Mutating a minibinder against a bacterial glycosyltransferase

The target is a bacterial glycosyltransferase, or possibly one domain of it, and the binder is a 66-residue minibinder with three helices.

Target sequence: MKVIVVMPLAEQKGGGEMMLWDLMHQGRNAGVEWLVIFLEDGPMVEQVKSLGIDTRIVKSGRLRQVHRFIAAVFQIAAIARRERADMIVNWMWITHISGGLAAMLAGLPAVWYQLEVPSDKTWLVRLATLIPARAIVTLSKDGKQAQAQIWPHRPTPLVYPGVALDRFEPAALPSAEETRQKLGLPLHGPLIGIVGRLQRWKGMHVLVQAMSQVLQKYPDAHCVVVGGKHDLEPDYEEFLKAEIAALGLKERVIMAGLQRNIPEWVQAMDVFVHASDKEPFGIVIIEAMALGKPIIAGNAGGPTEIITDGVNGLLTPYGDADKLAIAILRYLDEQEFARNVGLAARQRACDFSTQRYAQNFIHTIRSAMPSVS

Starting binder: MFFTDEEKMDLIKAVEDDDDDDHHHHHHHHHDRGRRQFAKFLIILGLIVLEVLQMDDPDELYSYFF

Predicted starting complex, target first:
């Protein structure tokens, strides 16, 4: 079976790009012949090519550049025919607009991966659903339920993302203390951390606000924010710095910027916080759990499909700095509880390996193939 | 707006219903099947282009994901 994957992005900036990489890496020897068409140039083109997977670039441009969009549709269809592909898989709803139309022109079945909890507020999302697809793969029960409400009602199989359990292995990393030393982090006192691109919906400011209460009991505590600016929210970093200054926390909050060595940064933390609003899944949640970290996450969306409150993590309402502080303090006050939660979190993370993600995805697209005549 | 939301849904439904007719007619309707599939492609493409041209900032939606 030869499968074309259409990918809108070619640089590792978020979870969607990581999921493509995980599929290519784990799926390269699974009896599927892959070809990845990137809609832009970037480092991922050579990274995927280094796995022995064929890659092409079809620059589609912006949606307002309608002539470039139409040209890209015909180019994808032409590649699919020349390469005798059996299926087109579109990464995200927006690429199904181009890759799904290309599949229609090429006479091929299409599948696409819905990486969001969709809304029917814009006609472009509805039109993406209208374009023929054998399946719309979803990454959470919440996303599956939301996509299933959008007409026409296509099959919505669920495939959870994965964590690289070998990379997020506590025994493969230095101790938290050794890691703090390596990274120039405080060697003493509790370290509470959050990982993500700097966006308001990620809720870093909620954690910063919660630290005021944590510091009343643990004056040697620190907070580390690991992540860089997001192009769509360039002002959020300055807002966050202003909040830190207004609360008198400049010496207690560490802004680490964009980091590639995420396992080491998380290994250094005593408590991992995921403060996001309506997270579709949260790959960083299962990454922190794989490292055995006591975790706090939002009590809505993807985190509730992963965490059982009080067992393998704690769930708090989005935006509630007081309840977040209470949850942090519970882990710091009750070290046996924190340790037991961390052990249960590690066990839970084993349900979400990148190997299982790739196997389930490949099974899903094979099941979506038309019957052989 | 070029079409109301209801009119868009009716057009979309008409396109889907037309596609289903070919399942009952083996081989005798290949030319009709091809013409209907191309018409479906053109209608969907047209709806996408019209929606993009009517949006205040379609590049904002594109930039949100890219």
């Amino acid at each position: 079976m030869k499968v074309i994957v259409v990918m809108p992005l070619a640089e590792q900036k978020g979870g969607g790009e990581m999921m493509l990489w995980d599929l290519m890496h784990q799926g390269r020897n699974a009896g599927v012949e892959w070809l990845v068409i990137f809609l832009e140039d970037g480092p991922m083109v050579e990274q995927v090519k280094s796995l022995g997977i064929d890659t092409r670039i079809v620059k589609s441009g912006r949606l307002r550049q309608v002539h470039r969009f139409i040209a890209a549709v015909f180019q994808i269809a032409a590649i699919a025919r020349r390469e005798r592909a059996d299926m087109i898989v579109n990464w995200m709803w927006i690429t199904h607009i181009s890759g799904g139309l290309a599949a229609m022109l090429a006479g091929l079945p299409a599948v696409w991966y819905q990486l969001e909890v969709p809304s029917d507020k814009t006609w472009l999302v509805r039109l993406a659903t209208l374009i023929p697809a054998r399946a719309i793969v979803t990454l959470s029960k919440d996303g599956k339920q939301a996509q299933a409400q959008i007409w026409p009602h296509r099959p919505t199989p669920l495939v959870y993302p994965g964590v690289a359990l070998d990379r997020f292995e506590p025994a493969a990393l230095p101790s938290a203390e050794e890691t703090r030393q390596k990274l120039g982090l405080p060697l003493h006192g509790p370290l509470i951390g959050i990982v993500g691109r700097l966006q308001r919906w990620k809720g870093m400011h909620v954690l910063v606000q919660a630290m005021s209460q944590v510091l009343q009991k643990y004056p040697d505590a620190h907070c580390v924010v690991v992540g860089g600016k997001h192009d769509l929210e360039p002002d959020y970093e300055e807002f966050l710095k202003a909040e830190i200054a207004a609360l008198g926390l400049k010496e207690r909050v560490i802004m680490a910027g964009l980091q590639r060595n995420i396992p080491e940064w998380v290994q250094a933390m005593d408590v991992f916080v995921h403060a996001s609003d309506k997270e579709p899944f949260g790959i960083v949640i299962i990454e922190a759990m794989a490292l055995g970290k006591p975790i706090i996450a939002g009590n809505a969306g993807g985190p509730t499909e992963i965490i059982t409150d009080g067992v393998n993590g704690l769930l708090t309402p989005y935006g509630d700095a007081d309840k977040l502080a209470i949850a942090i303090l519970r882990y710091l006050d009750e070290q046996e509880f924190a340790r037991n939660v961390g052990l249960a979190a590690r066990q839970r993370a084993c349900d979400f390996s990148t190997q299982r993600y790739a196997q389930n995805f490949i099974h899903t697209i094979r099941s979506a193939m038309p019957s052989v005549s | 707006m070029f079409f109301t939301d209801e009119e868009k849904m009716d057009l979309i439904k008409a396109v889907e219903d037309d596609d289903d007719d070919d399942h009952h007619h083996h081989h005798h309707h290949h030319h009709d099947r091809g013409r209907r599939q191309f018409a479906k492609f053109l209608i969907i493409l047209g709806l996408i282009v019209l929606e993009v041209l009517q949006m205040d900032d379609p590049d904002e939606l594109y930039s949100y994901f890219f």

The site begins at the target's W123 and W151, which meet binder helix 1. Helix 2 lies along a hydrophobic stretch including target F69, L101, M104 and L127, while helix 3 and the C-terminus reach toward target W93, E116 and L232. All structures and binding changes here are computed predictions, not experimental observations. Each candidate is compared with the parent, the best design up to that point.

Candidate 1 is E51→K + S63→G. Binder E51 rests against target W123 and L124, and binder S63 grazes target L232. The pair is expected to give a weaker binder, and the parent stays. The model cannot place it reliably, so its contacts are unknown. Reversing a charge and putting flexible glycine in a helix could each be costly.

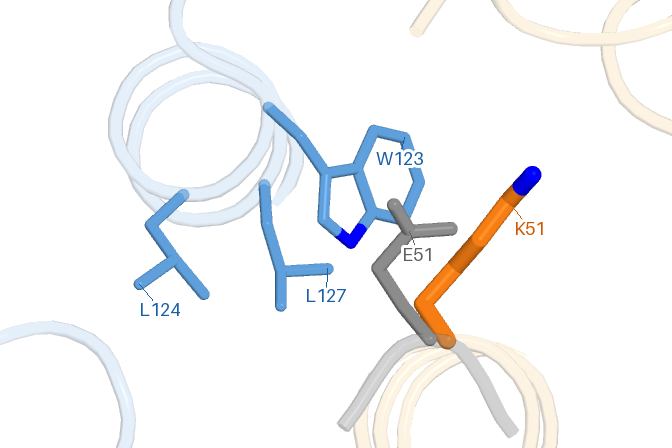
E51→K near target W123, L124 and L127, with the old side chain gray, the new one orange and target residues blue. These views use one predicted model apiece and draw its polar contacts as dashes; the text counts only contacts that most of the models share.

Candidate 2, E51→M + D59→N, changes the same glutamate and an aspartate that touches target R62 and forms a salt bridge with target R64. It comes out far behind in the prediction and is dropped. No dependable binding mode emerges. Neutral asparagine cannot keep the salt bridge, a plausible cost, though methionine may share the blame.

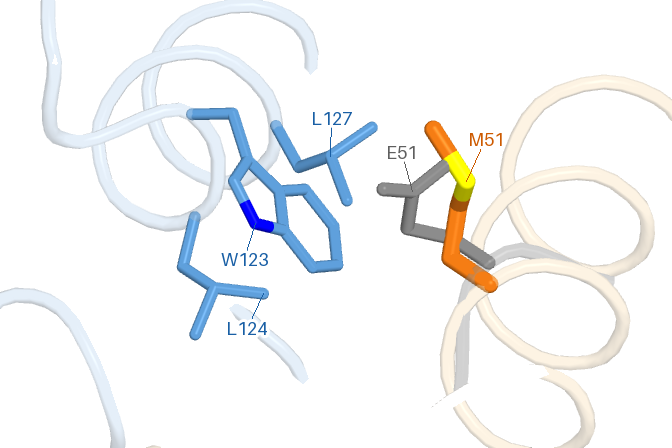
E51→M beside target W123, L124 and L127.

Candidate 3 combines M9→N + I12→R + E51→R + F66→S. Binder M9 and I12 lie against target W123 and W151, with I12 also reaching L130. Binder E51 meets target W123 and L124, and binder F66 meets target L9. A weaker binder is expected, so the parent stands. Its placement is uncertain, but making three hydrophobic side chains polar probably suits these greasy surfaces poorly.

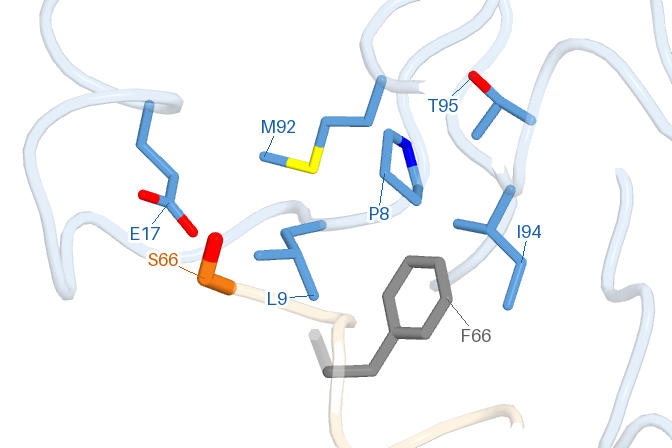
F66→S near target P8, L9 and M92, with the variant laid onto the parent's pose.

Candidate 4 carries K8→L + E16→I + V52→W + S63→F. Binder K8 leans on target W123, and V52 on target L63 and L124. Binder E16 skims target L130, W151 and R154, as S63 does target L232. The prediction puts it far behind, and it is set aside. There is no trustworthy complex to inspect. Tryptophan may be too large for the valine's space, though that mutation is not isolated.

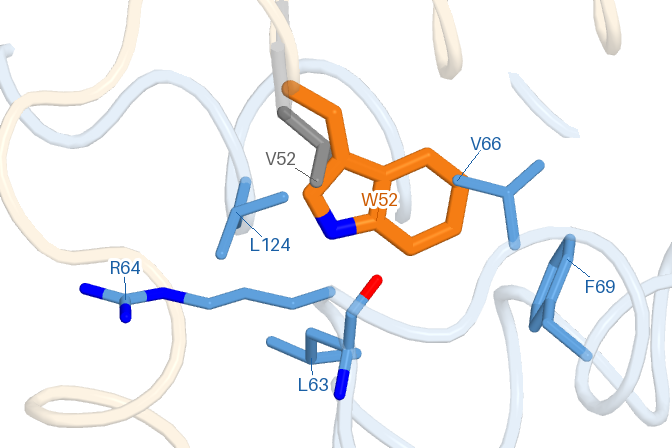
V52→W among target L63, R64, V66 and L124.

Candidate 5 is E16→V + E51→Q + Y62→F + Y64→R. Binder E16 lightly meets the target around W151, E51 lies on target W123 and L124, Y62 on target I94, and Y64 on target L232. It comes out level in the prediction, leaving the parent in place. Binder V16 settles on target W151, Q51 adds target L127, and F62 keeps target I94, while binder R64 only brushes target W201. Small gains and losses may cancel.

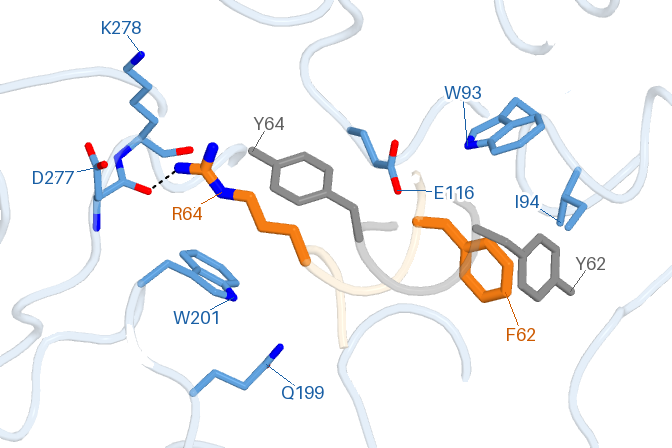
Y62→F and Y64→R near target W93, I94 and W201, with the old binder laid onto the new pose.

Candidate 6 makes Y62→F + S63→Y + Y64→R + F65→R. In the parent, binder Y62 touches target I94, S63 and Y64 lie by target L232, and F65 sits against target W93 and E116. This is expected to be a stronger binder, and it becomes the parent. Binder F62 now nestles among target P8, L9, M92, W93 and I94, a nonpolar setting suited to a ring without a hydroxyl. Binder Y63 touches target R62 and makes a backbone hydrogen bond to H230. Binder R64 hydrogen-bonds with target Q199 and the L232 backbone, while R65 lies against target W201 and the acidic E116. Candidate 5 shared F62 and R64 without benefit, so the gain may need Y63, R65 or the whole combination.

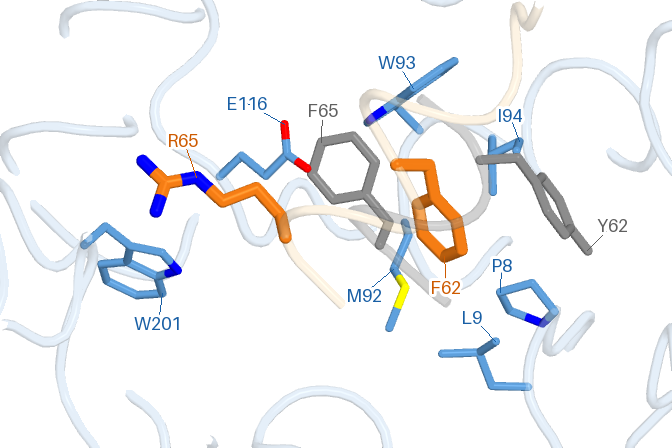
Y62→F and F65→R near target M92, W93, I94, E116 and W201, with the old binder laid onto the new pose.

Candidate 7, K40→E + E60→Q, alters a lysine resting on target M104 and a glutamate at the fringe of target L232. It comes out behind in the prediction and is not kept. Binder E40 still meets M104 and Q60 remains peripheral, but on helix 1, I12 loses target W123 and W151, and E16 loses W151. That loosening could account for the result, though local contacts do not explain how it arises.

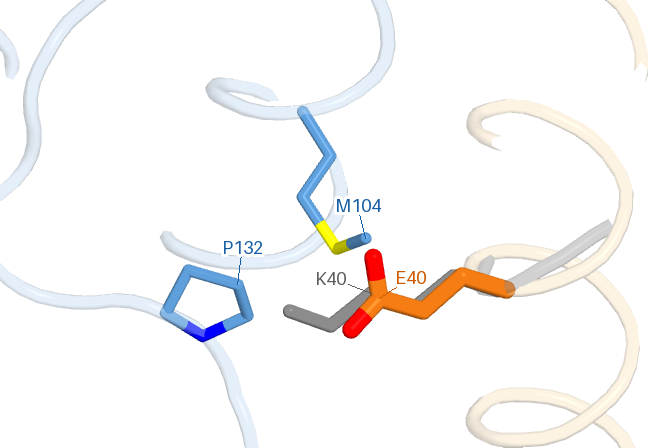
K40→E beside target M104 and P132.

Candidate 8 introduces D5→T + E51→Q + P58→E + D59→L. Binder D5 hydrogen-bonds to target W123, E51 lies on target W123 and L127, and P58 on target R64. Binder D59 touches target R62, L63 and I94 and hydrogen-bonds to the L63 backbone. It is expected to be a weaker binder, so the parent remains. The binder shifts: Q51 keeps its partners, T5 only skims W123, and E58 and L59 find no lasting contact. Leucine cannot replace aspartate's hydrogen bond, and losing proline may relax the loop.

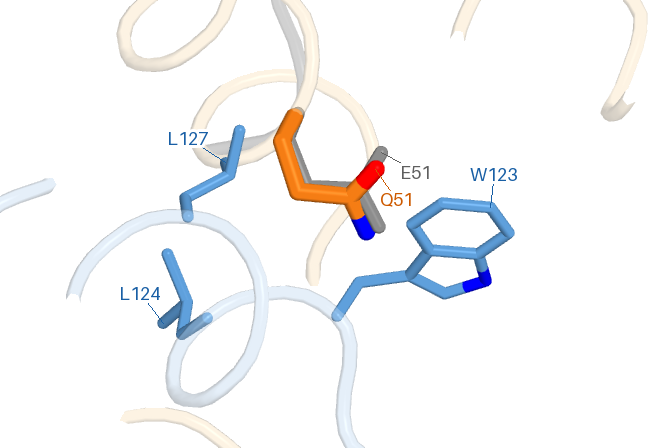
E51→Q next to target W123, L124 and L127.

Candidate 9 is K8→R + E51→D + P58→I + Y63→W. Binder K8 meets target W123, E51 meets target W123 and L127, and P58 meets target R64, while Y63 engages target R62 and H230. The prediction leaves it far behind the parent, which is retained. The model settles on no reliable arrangement. Loss of the rigid proline, a shorter acid or a bulkier ring could each contribute.

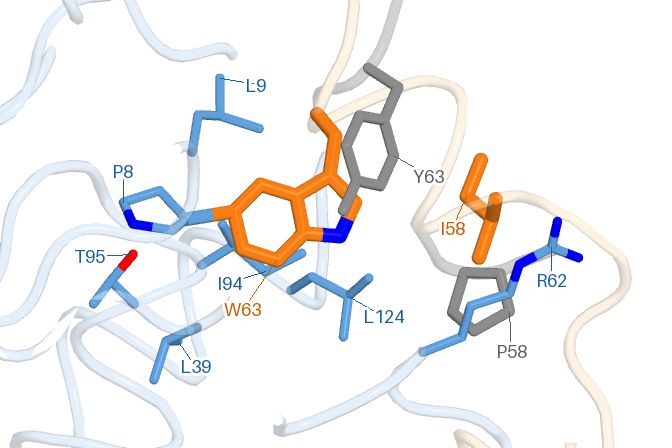
Y63→W and P58→I near target L9, R62, I94 and L124.

Candidate 10 tries I12→F + F38→W + D59→V + F62→Y. Binder I12 touches target W123, L130 and W151, and F38 touches target L105. Binder D59 bonds to the target L63 backbone, and F62 fills the pocket around target W93. A weaker binder is expected, and the mutations are discarded. Binder F12 adds target R126 and L127 and W38 keeps L105, but V59 loses the hydrogen bond and Y62 leaves the pocket. Those losses probably outweigh any gain on helix 1.

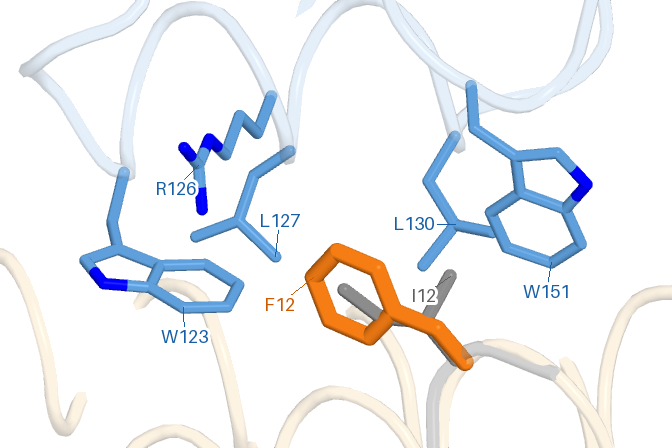
I12→F among target W123, R126, L127, L130 and W151.

Candidate 11 pairs I12→M + F66→H. Binder I12 sits against target W123, L130 and W151. Binder F66 touches target M92, L115 and E116, with a backbone hydrogen bond to R197. The pair comes out ahead in the prediction and is carried forward. Binder M12 extends to target R126 and L127, while H66 keeps M92 and R197 and gains a hydrogen bond to E116. Flexible methionine seems to fit the hydrophobic patch, and histidine offers the acid a polar partner, so either may help.

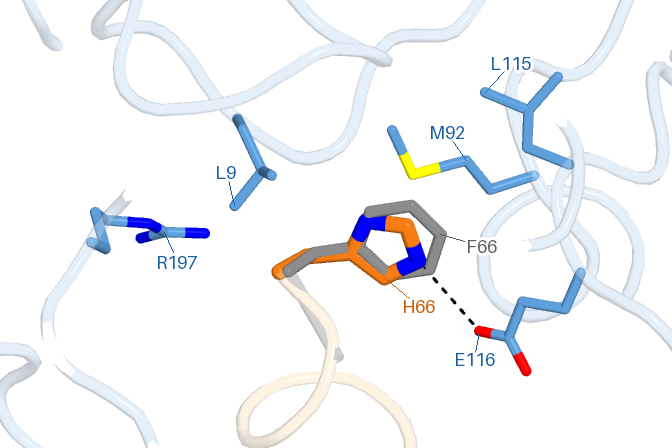
F66→H near target M92, L115, E116 and R197.

Candidate 12 brings E51→Y + M55→I + R64→L + R65→Y. Binder E51 lies on target W123, L124 and L127, while M55 touches target L124 and makes a backbone hydrogen bond to target R64. Binder R64 bonds through its backbone to target Q199, and R65 rests on target W201. This is expected to be a much weaker binder, and the parent holds. Binder Y51 keeps its neighbors, but I55 loses L124, L64 moves to target W93 and L124, and Y65 just grazes target I94. Helix 3 appears displaced, and helix 1 loses polar links to target W123 and R154.

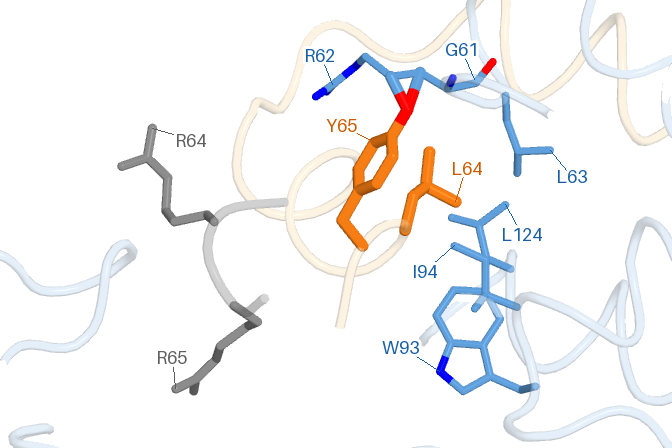
R64→L and R65→Y near target W93, I94 and L124, with the old binder laid onto the new pose.

Candidate 13 is E16→V + D19→E + K40→R + L50→A. Binder E16 touches target W151 and P152 and forms a salt bridge with R154, and K40 meets target M104. Binder D19 and L50 have no persistent partners. It comes out ahead in the prediction and becomes the parent. Binder V16 keeps W151 and P152, while the longer E19 takes over the salt bridge. Binder R40 only brushes M104 and A50 stays free, but binder V15 gains target L130 and Q37 bonds to the M104 backbone. The likely advantage is a division of labor, with valine on the nonpolar rings and glutamate at the charge, although no mutation is isolated.

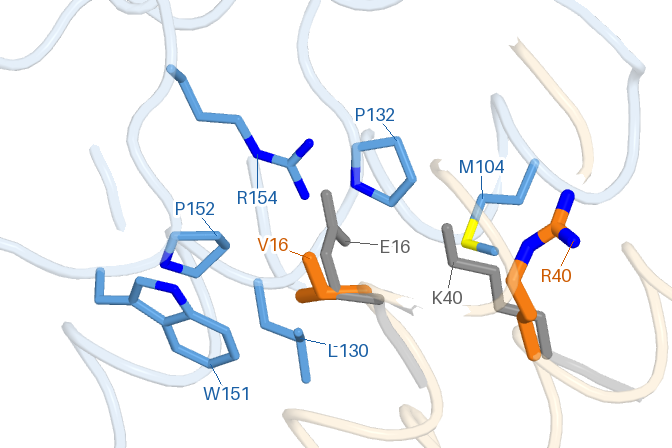
E16→V and K40→R near target M104, W151, P152 and R154.

Candidate 14, V49→I + E51→Q, changes a valine on target V66 and the glutamate on target W123, L124 and L127. Predicted binding is essentially unchanged, so the parent is kept. Binder Q51 holds the same partners, and I49 adds target I70 while binder L53 loses target V66. One hydrophobic contact seems to be traded for another.

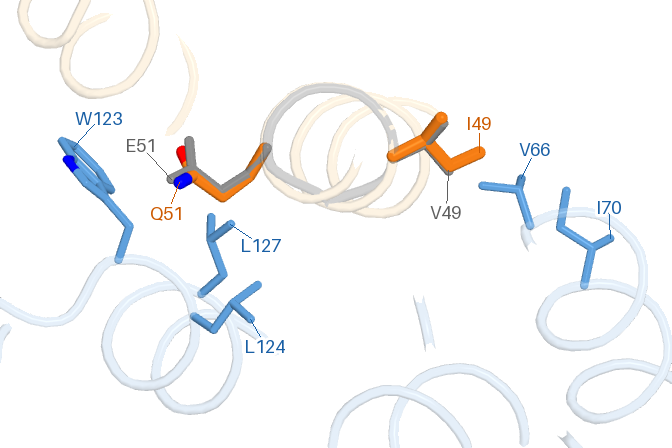
E51→Q and V49→I by target V66, I70, W123 and L127.

Candidate 15, E51→Q + L61→A, alters that glutamate again, along with a leucine that skims target T122. The prediction is a tie, and the parent stays. Binder Q51 preserves its contacts, A61 touches nothing consistently, and helix 3 swaps a hydrogen bond to target H230 for one to the K278 backbone. Neither the charge at binder position 51 nor the leucine appears essential.

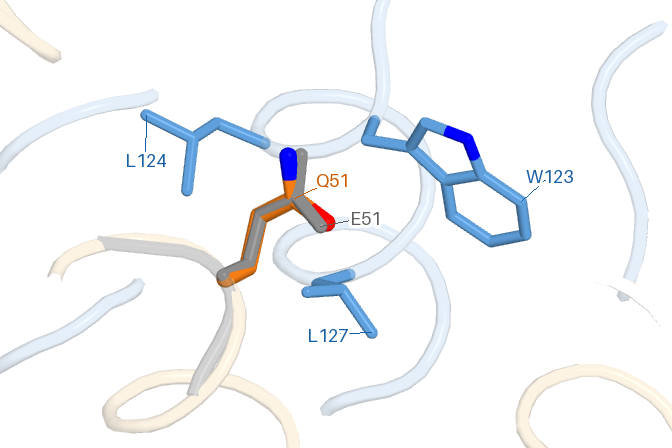
E51→Q against target W123, L124 and L127.

Candidate 16 combines K8→Y + F41→H + F62→P + R64→Q. Binder K8 touches target W123, F41 lies among target V73, L101, M104 and L105, and F62 occupies the target's W93 pocket. Binder R64 hydrogen-bonds with target Q199, H230 and L232. A much weaker binder is expected, and it is not adopted. No credible complex is found. Polar histidine on a greasy patch and proline inside a helix probably undermine both phenylalanine anchors.

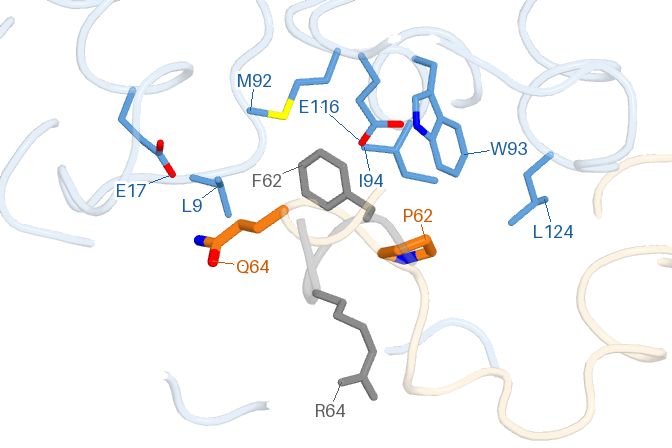
F62→P and R64→Q near target L9, M92, W93 and I94.

The best design overall is candidate 13, which also inherits the mutations of candidates 6 and 11. Its interface is modelled with confidence, and it is expected to be a much stronger binder than the start.

Final binder: MFFTDEEKMDLMKAVVDDEDDDHHHHHHHHHDRGRRQFARFLIILGLIVAEVLQMDDPDELFYRRH

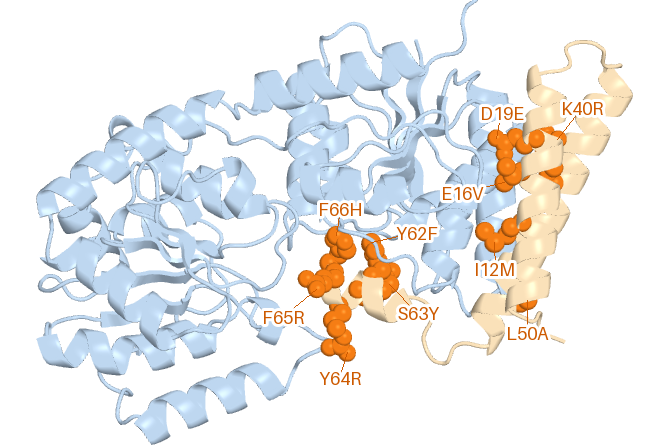
The final complex, with the target pale blue, the binder pale orange and side chains that differ from the start as orange spheres.

For this target, the predictions favor a hydrophobic center with well-placed polar partners around it. On binder helix 1, M9, M12 and V16 cover the target's W123 and W151 patch, flanked by the acids D5 and E19 for target W123 and R154. On helix 2, binder F41, I44, L45 and I48 supply nonpolar bulk for target F69, L101, M104 and I131. Binder position 51 accepts glutamate or glutamine.

Toward the C-terminus, the predictions favor binder P58 in the loop, D59 for the target L63 backbone, and F62 in the pocket around target W93. Binder Y63, R64, R65 and H66 add rings and hydrogen-bonding groups suited to target H230, L232, W201 and E116. They disfavor designs that put polar residues on the hydrophobic anchors, replace binder P58 or D59, crowd position 52, put proline in helix 3 or swap its arginines for hydrophobic residues. Every candidate carries several mutations, so these preferences are inferred from combinations.